The target is small ribosomal subunit protein uS15 from Picrophilus torridus.

Target sequence: MARMHTRKRGRSGSKRIEVRERPSWIQYSDDEIKEMIVKMRKQGMTKSMIGIRLRDQYAIPGTRPVLHMKLGQVLKENNLESDVPEDLQALIERYKRAMKHLSLNKHDMNNKRKAQLIMSKMLRLIRYYKRTSRLPQDWSLERVLQ

Starting antibody Fv, with heavy (H:) and light (L:) chains each numbered sequentially: VH: QVQLQESGPGLVKPSETLSLTCTVSGFDFFFYSYHWVRQAPGKGLEWLGVIYGGELTYYNTPFTSRLTISVDTSKNQFSLKLSSVTAADTAVYYCARYNFGMDVHWGQGTLVTVSS VL: EIVLTQSPDFQSVTPKEKVTITCRASQSVSKHLHWYQQKPDQSPKLLIKHASTLESGIPSRFSGSGSGTDFTLTINSLEAEDAATYYCQQTFNSPHTFGQGTKLEIK

In silico complex, binder last:
Amino acid sequence: MARMHTRKRGRSGSKRIEVRERPSWIQYSDDEIKEMIVKMRKQGMTKSMIGIRLRDQYAIPGTRPVLHMKLGQVLKENNLESDVPEDLQALIERYKRAMKHLSLNKHDMNNKRKAQLIMSKMLRLIRYYKRTSRLPQDWSLERVLQ
Amino acid sequence: QVQLQESGPGLVKPSETLSLTCTVSGFDFFFYSYHWVRQAPGKGLEWLGVIYGGELTYYNTPFTSRLTISVDTSKNQFSLKLSSVTAADTAVYYCARYNFGMDVHWGQGTLVTVSS
Amino acid sequence: EIVLTQSPDFQSVTPKEKVTITCRASQSVSKHLHWYQQKPDQSPKLLIKHASTLESGIPSRFSGSGSGTDFTLTINSLEAEDAATYYCQQTFNSPHTFGQGTKLEIK
Repeated sequence: MARMHTRKRGRSGSKRIEVRERPSWIQYSDDEIKEMIVKMRKQGMTKSMIGIRLRDQYAIPGTRPVLHMKLGQVLKENNLESDVPEDLQALIERYKRAMKHLSLNKHDMNNKRKAQLIMSKMLRLIRYYKRTSRLPQDWSLERVLQ
Repeated sequence: QVQLQESGPGLVKPSETLSLTCTVSGFDFFFYSYHWVRQAPGKGLEWLGVIYGGELTYYNTPFTSRLTISVDTSKNQFSLKLSSVTAADTAVYYCARYNFGMDVHWGQGTLVTVSS
Repeated sequence: EIVLTQSPDFQSVTPKEKVTITCRASQSVSKHLHWYQQKPDQSPKLLIKHASTLESGIPSRFSGSGSGTDFTLTINSLEAEDAATYYCQQTFNSPHTFGQGTKLEIK
């Protein structure tokens, strides 16, 4: 399903507009679906995880065919969109957990090594995204931590 | 207890390069980023730049062409080089570190005077 | 670049009175705004972090509030030792800019 969905909807270079009816099995209103997305995001789910949950648990094939919006747009309207790419956001969350653990368990050398690897990976990704203009040059790592 | 200490020449001639070193009691690149800040006499604090993880730098916009921050982990030092200095670069220079939770440590500062 | 504008630039204050210093950011910095105290010939000393969290070892007469663009440092009952220059700093964007400072003197 995901492979067919991606091929059908992500095909580049096509100017064909295909009008589709809302799938009849979807028993949730647009507002209910948006509320589900907001709730899942507040529980810490990534966009990918939310998409899978909508499809697998609620039989909602995606936000575009139902809401005529990208999942990112729904999150942005509710001030829940991350200002960083999802893989960097995932590393930031791993770093936060490691930082909390090590502040409580300062002599845990095994976790200190793992945390240092997370930091190195995170910094390499930040450099890459700034170089490719997917992250603003003035973006500061401090803004995502407290 | 962490310590940071600035060192370098107190007098630099115009057009030359200002070079300072901050000796730290130990780097902790996982928790802390390392910064340079300066304060011209009678003026406010001016952030100059940072190094994260010993490798990723960012410089304040007016300084991007003149400023280099580097690290020598074997000597527990990070350094500032500011090229083509003028009298406007006369200041007390501080090194500092802070983590993302703002656990902050400052050096005591060193005055650098740019004069003929 | 995010510009931080403090108010007032200077204030002469009677001991035991309440002092309020403001910091306004040119754009939102969320809660990434910090307050420092600096006495002559000393390094800056962190007072308040992340808008409202009191730094360990700082007297409880200091407090901070605000989010976004408008922030306040409050000294609830001024002591003589509080005569100093106060700076706000944001760490939301690089460069991590400081406000121009607020000098407090005892009258």

All structures and outcomes here are computed predictions, and none has been confirmed by experiment.

The first design combines H:E55V with L:H50Q, and predicted binding is much weaker than at the start. Originally, H:E55 only grazes S120 and L123 (target residues carry no prefix), while L:H50 rests against Q146. The edited Fv has no reliable placement on the target, so its contacts cannot show which edit does the harm. The starting Fv remains the working design.

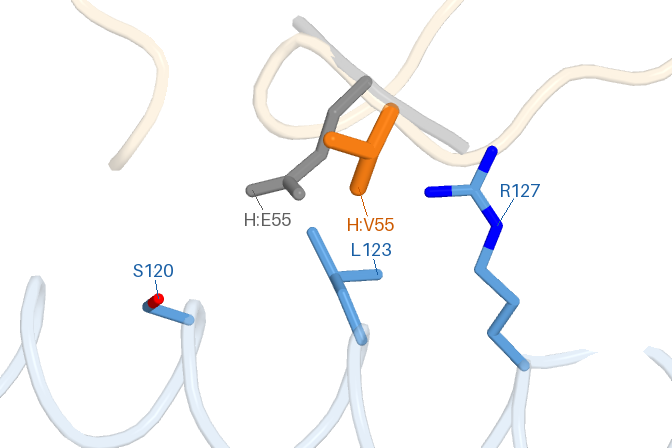
H:E55V beside target S120, L123 and R127, with the old side chain in gray, the new one in orange and target residues in blue. Here and below, any dashes link polar atoms that lie close in one sampled model; the description keeps to bonds found in a majority of the models.

Pairing H:F30E with L:H96T also weakens predicted binding sharply. H:F30 lies on a largely nonpolar patch formed by Y95, A98, M99, L102, A115 and Q116, and L:H96 hydrogen bonds to S140 and E142. No dependable complex emerges after the edits. A carboxylate probably suits that patch poorly, and threonine may be too short to reach the histidine's partners, but these effects cannot be separated. Both edits are dropped.

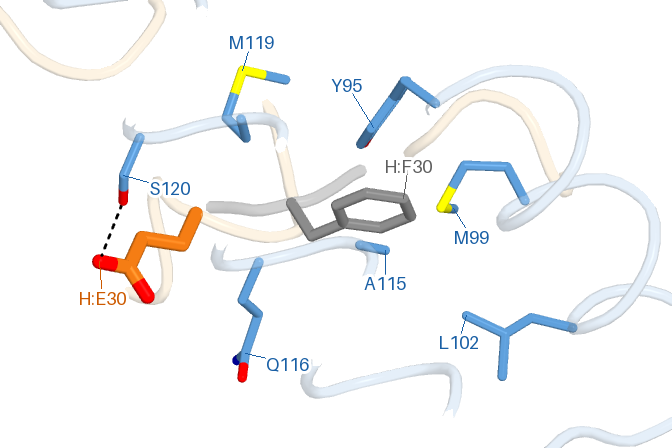
H:F30E with target Y95, M99, L102, A115, Q116, M119 and S120.

With H:S33K and H:E55V, predicted binding is again far weaker, and neither edit is kept. The small H:S33 hydrogen bonds to E142. Lysine might seem a natural partner for a glutamate, but its long side chain needs room that this site may lack. The new pose is too uncertain to confirm that reading, and valine at H:55 may share the blame.

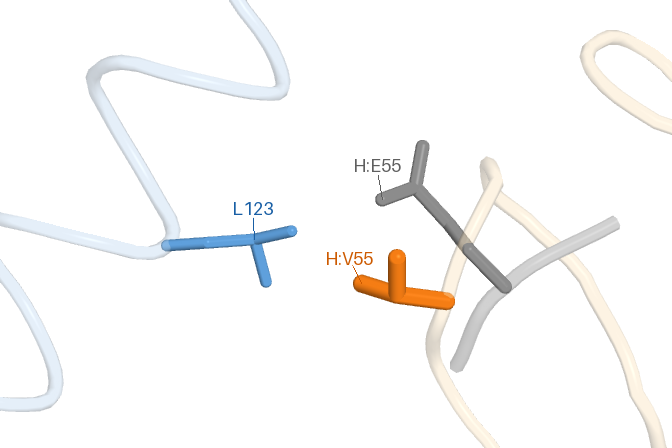
H:E55V near target L123, with the old binder laid onto the new pose.

The single edit H:G101N makes predicted binding much weaker. H:G101, in CDR-H3, only brushes Q146, and the asparagine variant cannot be placed with confidence. Glycine fits tight spaces and allows backbone angles that most residues resist, so the loop may depend on it for shape or clearance. The glycine stays.

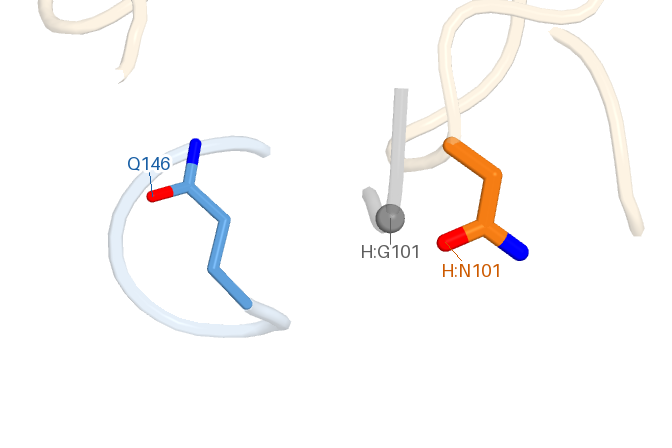
H:G101N beside target Q146.

Next comes L:S94L, which strengthens predicted binding. Serine at this CDR-L3 position makes a backbone-to-backbone hydrogen bond with D138. Leucine preserves the bond and also lays its side chain against D138 and S140, plausibly improving the fit to this target loop. Across the interface, H:F31 trades L102 for K112, A115 and Q116, and H:F30 loses its backbone hydrogen bond to Y95, so the effect may not be wholly local. L:S94L enters the working design.

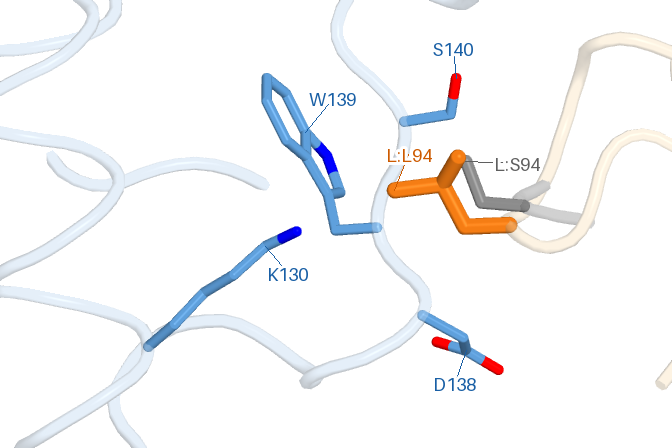
L:S94L with target K130, D138, W139 and S140.

Making L:F92Q and L:L94N in that background leaves predicted binding about the same. L:N94 retains the backbone bond to D138 but lacks the leucine's packing. L:Q92 lies against R143 as the phenylalanine did and adds a backbone hydrogen bond to S140, while H:F30 regains contacts and H:F31 gives some up. Either these changes offset one another or leucine's packing is dispensable. The working design is unchanged.

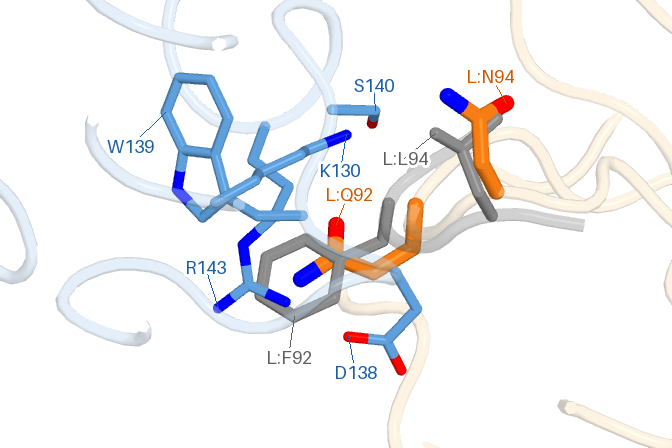
L:L94N and L:F92Q with target K130, D138, W139, S140 and R143.

When L:H32F accompanies L:L94S, predicted binding is weaker. In CDR-L1, phenylalanine keeps the histidine's contact with R143 and Q146 but cannot form its hydrogen bond to the R143 backbone. Serine at L:94 gives up the packing against D138 and S140. Since this undoes an edit that helps on its own, the serine is the likelier cause. Neither edit is retained.

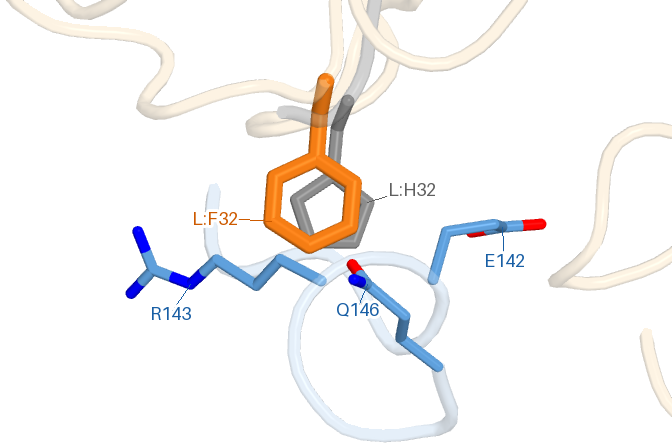
L:H32F beside target E142, R143 and Q146.

The same L:H32F edit, now with L:N93S, produces no appreciable change in predicted binding. L:F32 again lacks the bond to the R143 backbone, while L:S93 hydrogen bonds to R143 as the asparagine did and also touches D138. Unless that contact masks a loss, the histidine's bond matters little, which supports blaming L:L94S in the previous design. The pair is set aside.

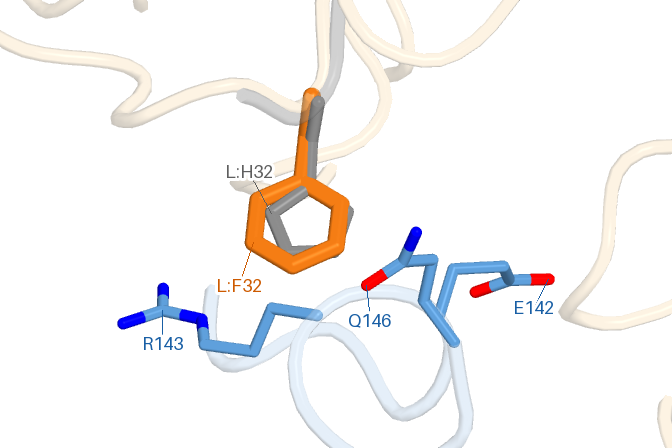
L:H32F in the design that also carries L:N93S, with target E142, R143 and Q146.

H:Y52K, alone, greatly weakens predicted binding. This CDR-H2 tyrosine does double duty, fitting against L123, L141 and E142 while hydrogen bonding to E142. With lysine there is no trustworthy pose. A positive charge near E142 apparently cannot replace a broad ring with a polar tip, and the working design keeps its tyrosine.

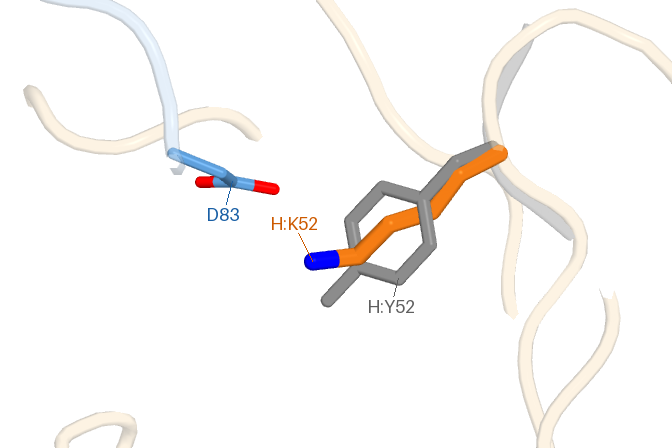
H:Y52K and target D83, with the old binder laid onto the new pose.

Combining H:F29D with L:L94S gives weaker predicted binding. Neither residue at H:29 makes a lasting target contact, although replacing phenylalanine with a charge could disturb CDR-H1 from within. The pose shifts: L:S94 bonds to E142 instead of D138, H:S33 loses E142, and H:F31 leaves A115 and Q116. New links from H:D28 to K112 and Q116 do not appear to compensate. Either edit could contribute, and both are discarded.

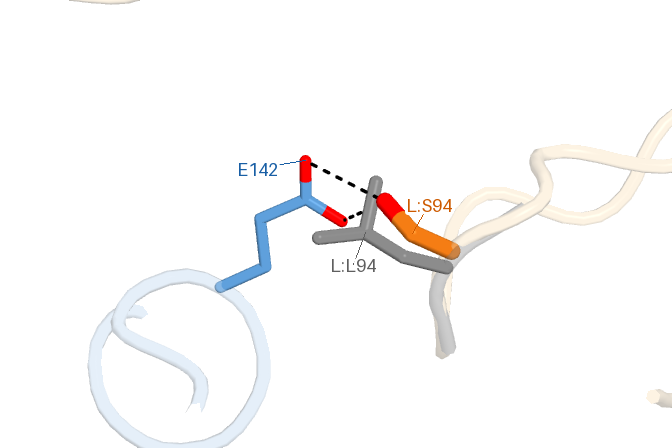
L:L94S near target E142, with the old binder laid onto the new pose.

For the design carrying H:D28E and H:E55I, predicted binding is stronger. H:D28 has no stable partner, whereas glutamate, longer by a methylene group, forms a salt bridge with K112. In the working design H:E55 makes both a salt bridge and a backbone hydrogen bond with R127. Isoleucine sacrifices the salt bridge, keeps the backbone bond and settles against S120, L123 and R124 on a target helix. Better reach and added nonpolar contact are both reasonable explanations, though neither is isolated here. Both edits join L:S94L in the working design.

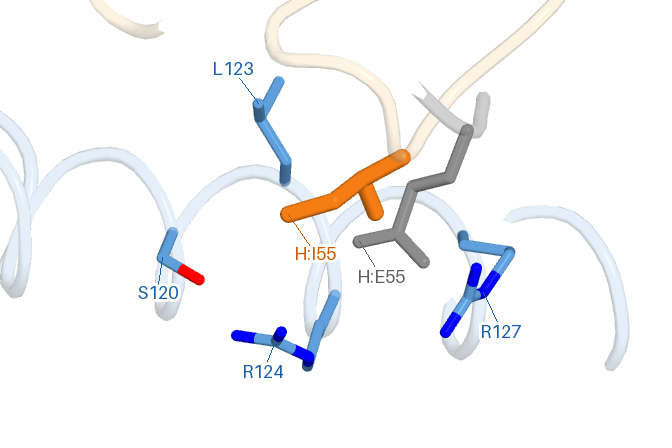
H:E55I with target S120, L123, R124 and R127.

After L:T91R and L:L94V, predicted binding is essentially level with the new working design. Arginine reproduces the threonine's backbone bond to S140 and its contact with E142, without forming a salt bridge. Valine holds on to D138 but no longer reaches S140. Elsewhere, H:Y58 gains a hydrogen bond to K130 and L:H50 loses its packing with Q146. The tolerance may reflect how much CDR-L3 relies on its backbone. These edits are not carried forward.

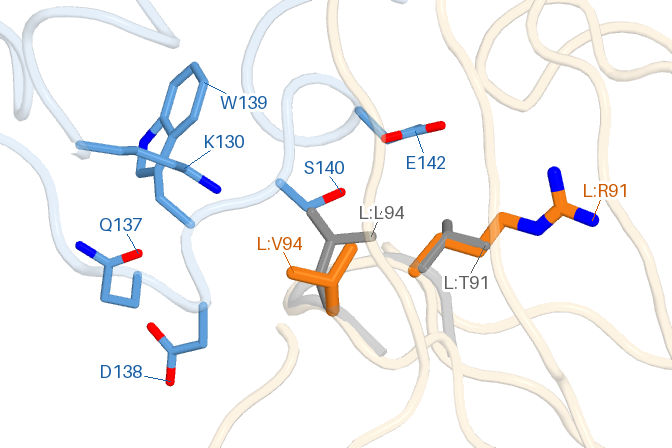
L:L94V and L:T91R with target K130, Q137, D138, W139, S140 and E142.

L:H32N together with L:N93S likewise makes little difference to predicted binding. Position L:32 exchanges packing against R143 for a hydrogen bond to Q146, and L:93 moves its hydrogen bond from D138 to R143. This polar region seems to offer alternative partners of similar worth. The working design stays as it is.

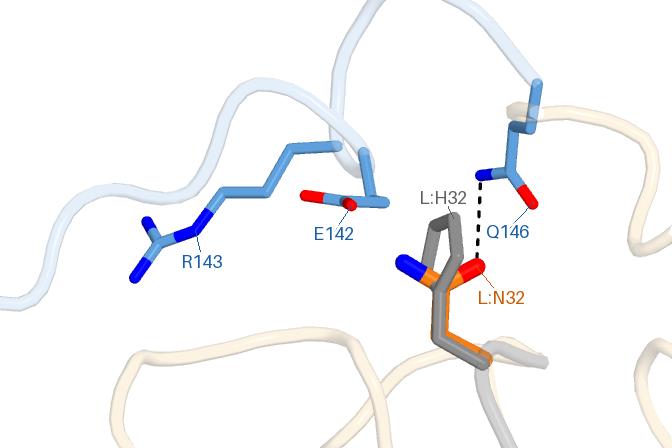
L:H32N beside target E142, R143 and Q146.

With H:I55D and L:H50T, predicted binding holds roughly steady. Aspartate keeps the backbone bond to R127 but loses the isoleucine's packing, and threonine loses the histidine's hold on Q146. New contacts, including a backbone bond from H:G54 to R127, may compensate, but the contacts do not fully explain the result. It cautions against crediting the earlier gain to isoleucine alone. Neither edit is adopted.

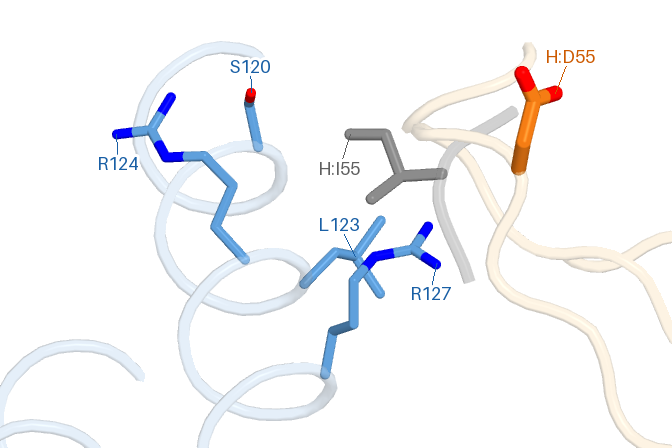
H:I55D with target S120, L123, R124 and R127.

Introducing H:T57I and L:H96R yields stronger predicted binding. Position H:57 has no consistent target contact before or after. L:H96 hydrogen bonds to S140 and touches E142, while arginine replaces these contacts with a salt bridge to E142, and the L:F92 backbone picks up S140. Arginine is longer than histidine and more reliably charged, so the salt bridge is the natural explanation, although an indirect contribution from H:T57I cannot be excluded. Both edits are kept.

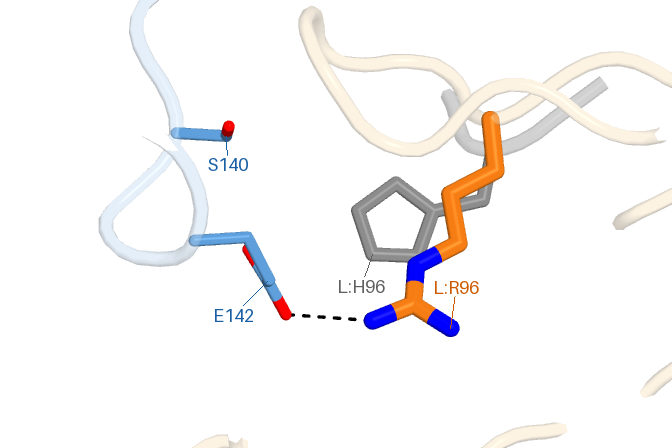
L:H96R beside target S140 and E142.

This working design is the best of the series. It carries H:D28E, H:E55I, H:T57I, L:S94L and L:H96R, its interface is modelled with confidence, and its predicted binding is much stronger than that of the start.

Final sequences: VH: QVQLQESGPGLVKPSETLSLTCTVSGFEFFFYSYHWVRQAPGKGLEWLGVIYGGILIYYNTPFTSRLTISVDTSKNQFSLKLSSVTAADTAVYYCARYNFGMDVHWGQGTLVTVSS VL: EIVLTQSPDFQSVTPKEKVTITCRASQSVSKHLHWYQQKPDQSPKLLIKHASTLESGIPSRFSGSGSGTDFTLTINSLEAEDAATYYCQQTFNLPRTFGQGTKLEIK

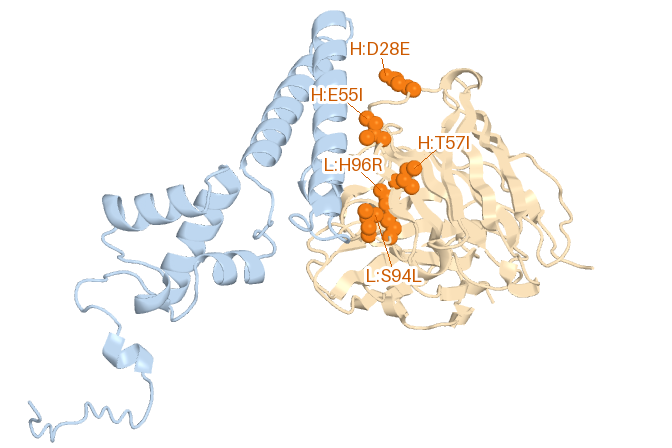
The whole final complex, with the target in pale blue, the binder in pale orange and side chains that differ from the start as orange spheres.

Against this target, the predictions favor aromatic and nonpolar heavy-chain residues along the helical surface. H:F31 covers Y95, M99 and A115, H:L56 meets L123 and I126, and H:F100 meets M119, L141 and L145, although none of these binder positions is varied here. The direct evidence supports keeping tyrosine at H:52, between L123 and E142, and glycine at H:101. At H:55, isoleucine and aspartate can both be accommodated, each with a backbone bond to R127.

The predictions also favor long charged side chains that reach an opposite charge, with H:E28 facing K112 and L:R96 facing E142, though each is tested only alongside another edit. CDR-L3 holds D138 and S140 largely through backbone hydrogen bonds. Leucine is preferred to serine at L:94, with valine and asparagine tolerated in the pairs tried, and L:32, L:50 and L:91 to L:93 allow some variety.

The clearest things to avoid are lysine at H:52, asparagine at H:101 and a return to serine at L:94. New charges at H:29, H:30 and H:33 are suspect, as are H:E55V, L:H50Q and L:H96T, on the less certain evidence of paired edits. Overall, the predictions favor adding salt bridges where they leave the aromatic packing and the backbone hydrogen bonds intact.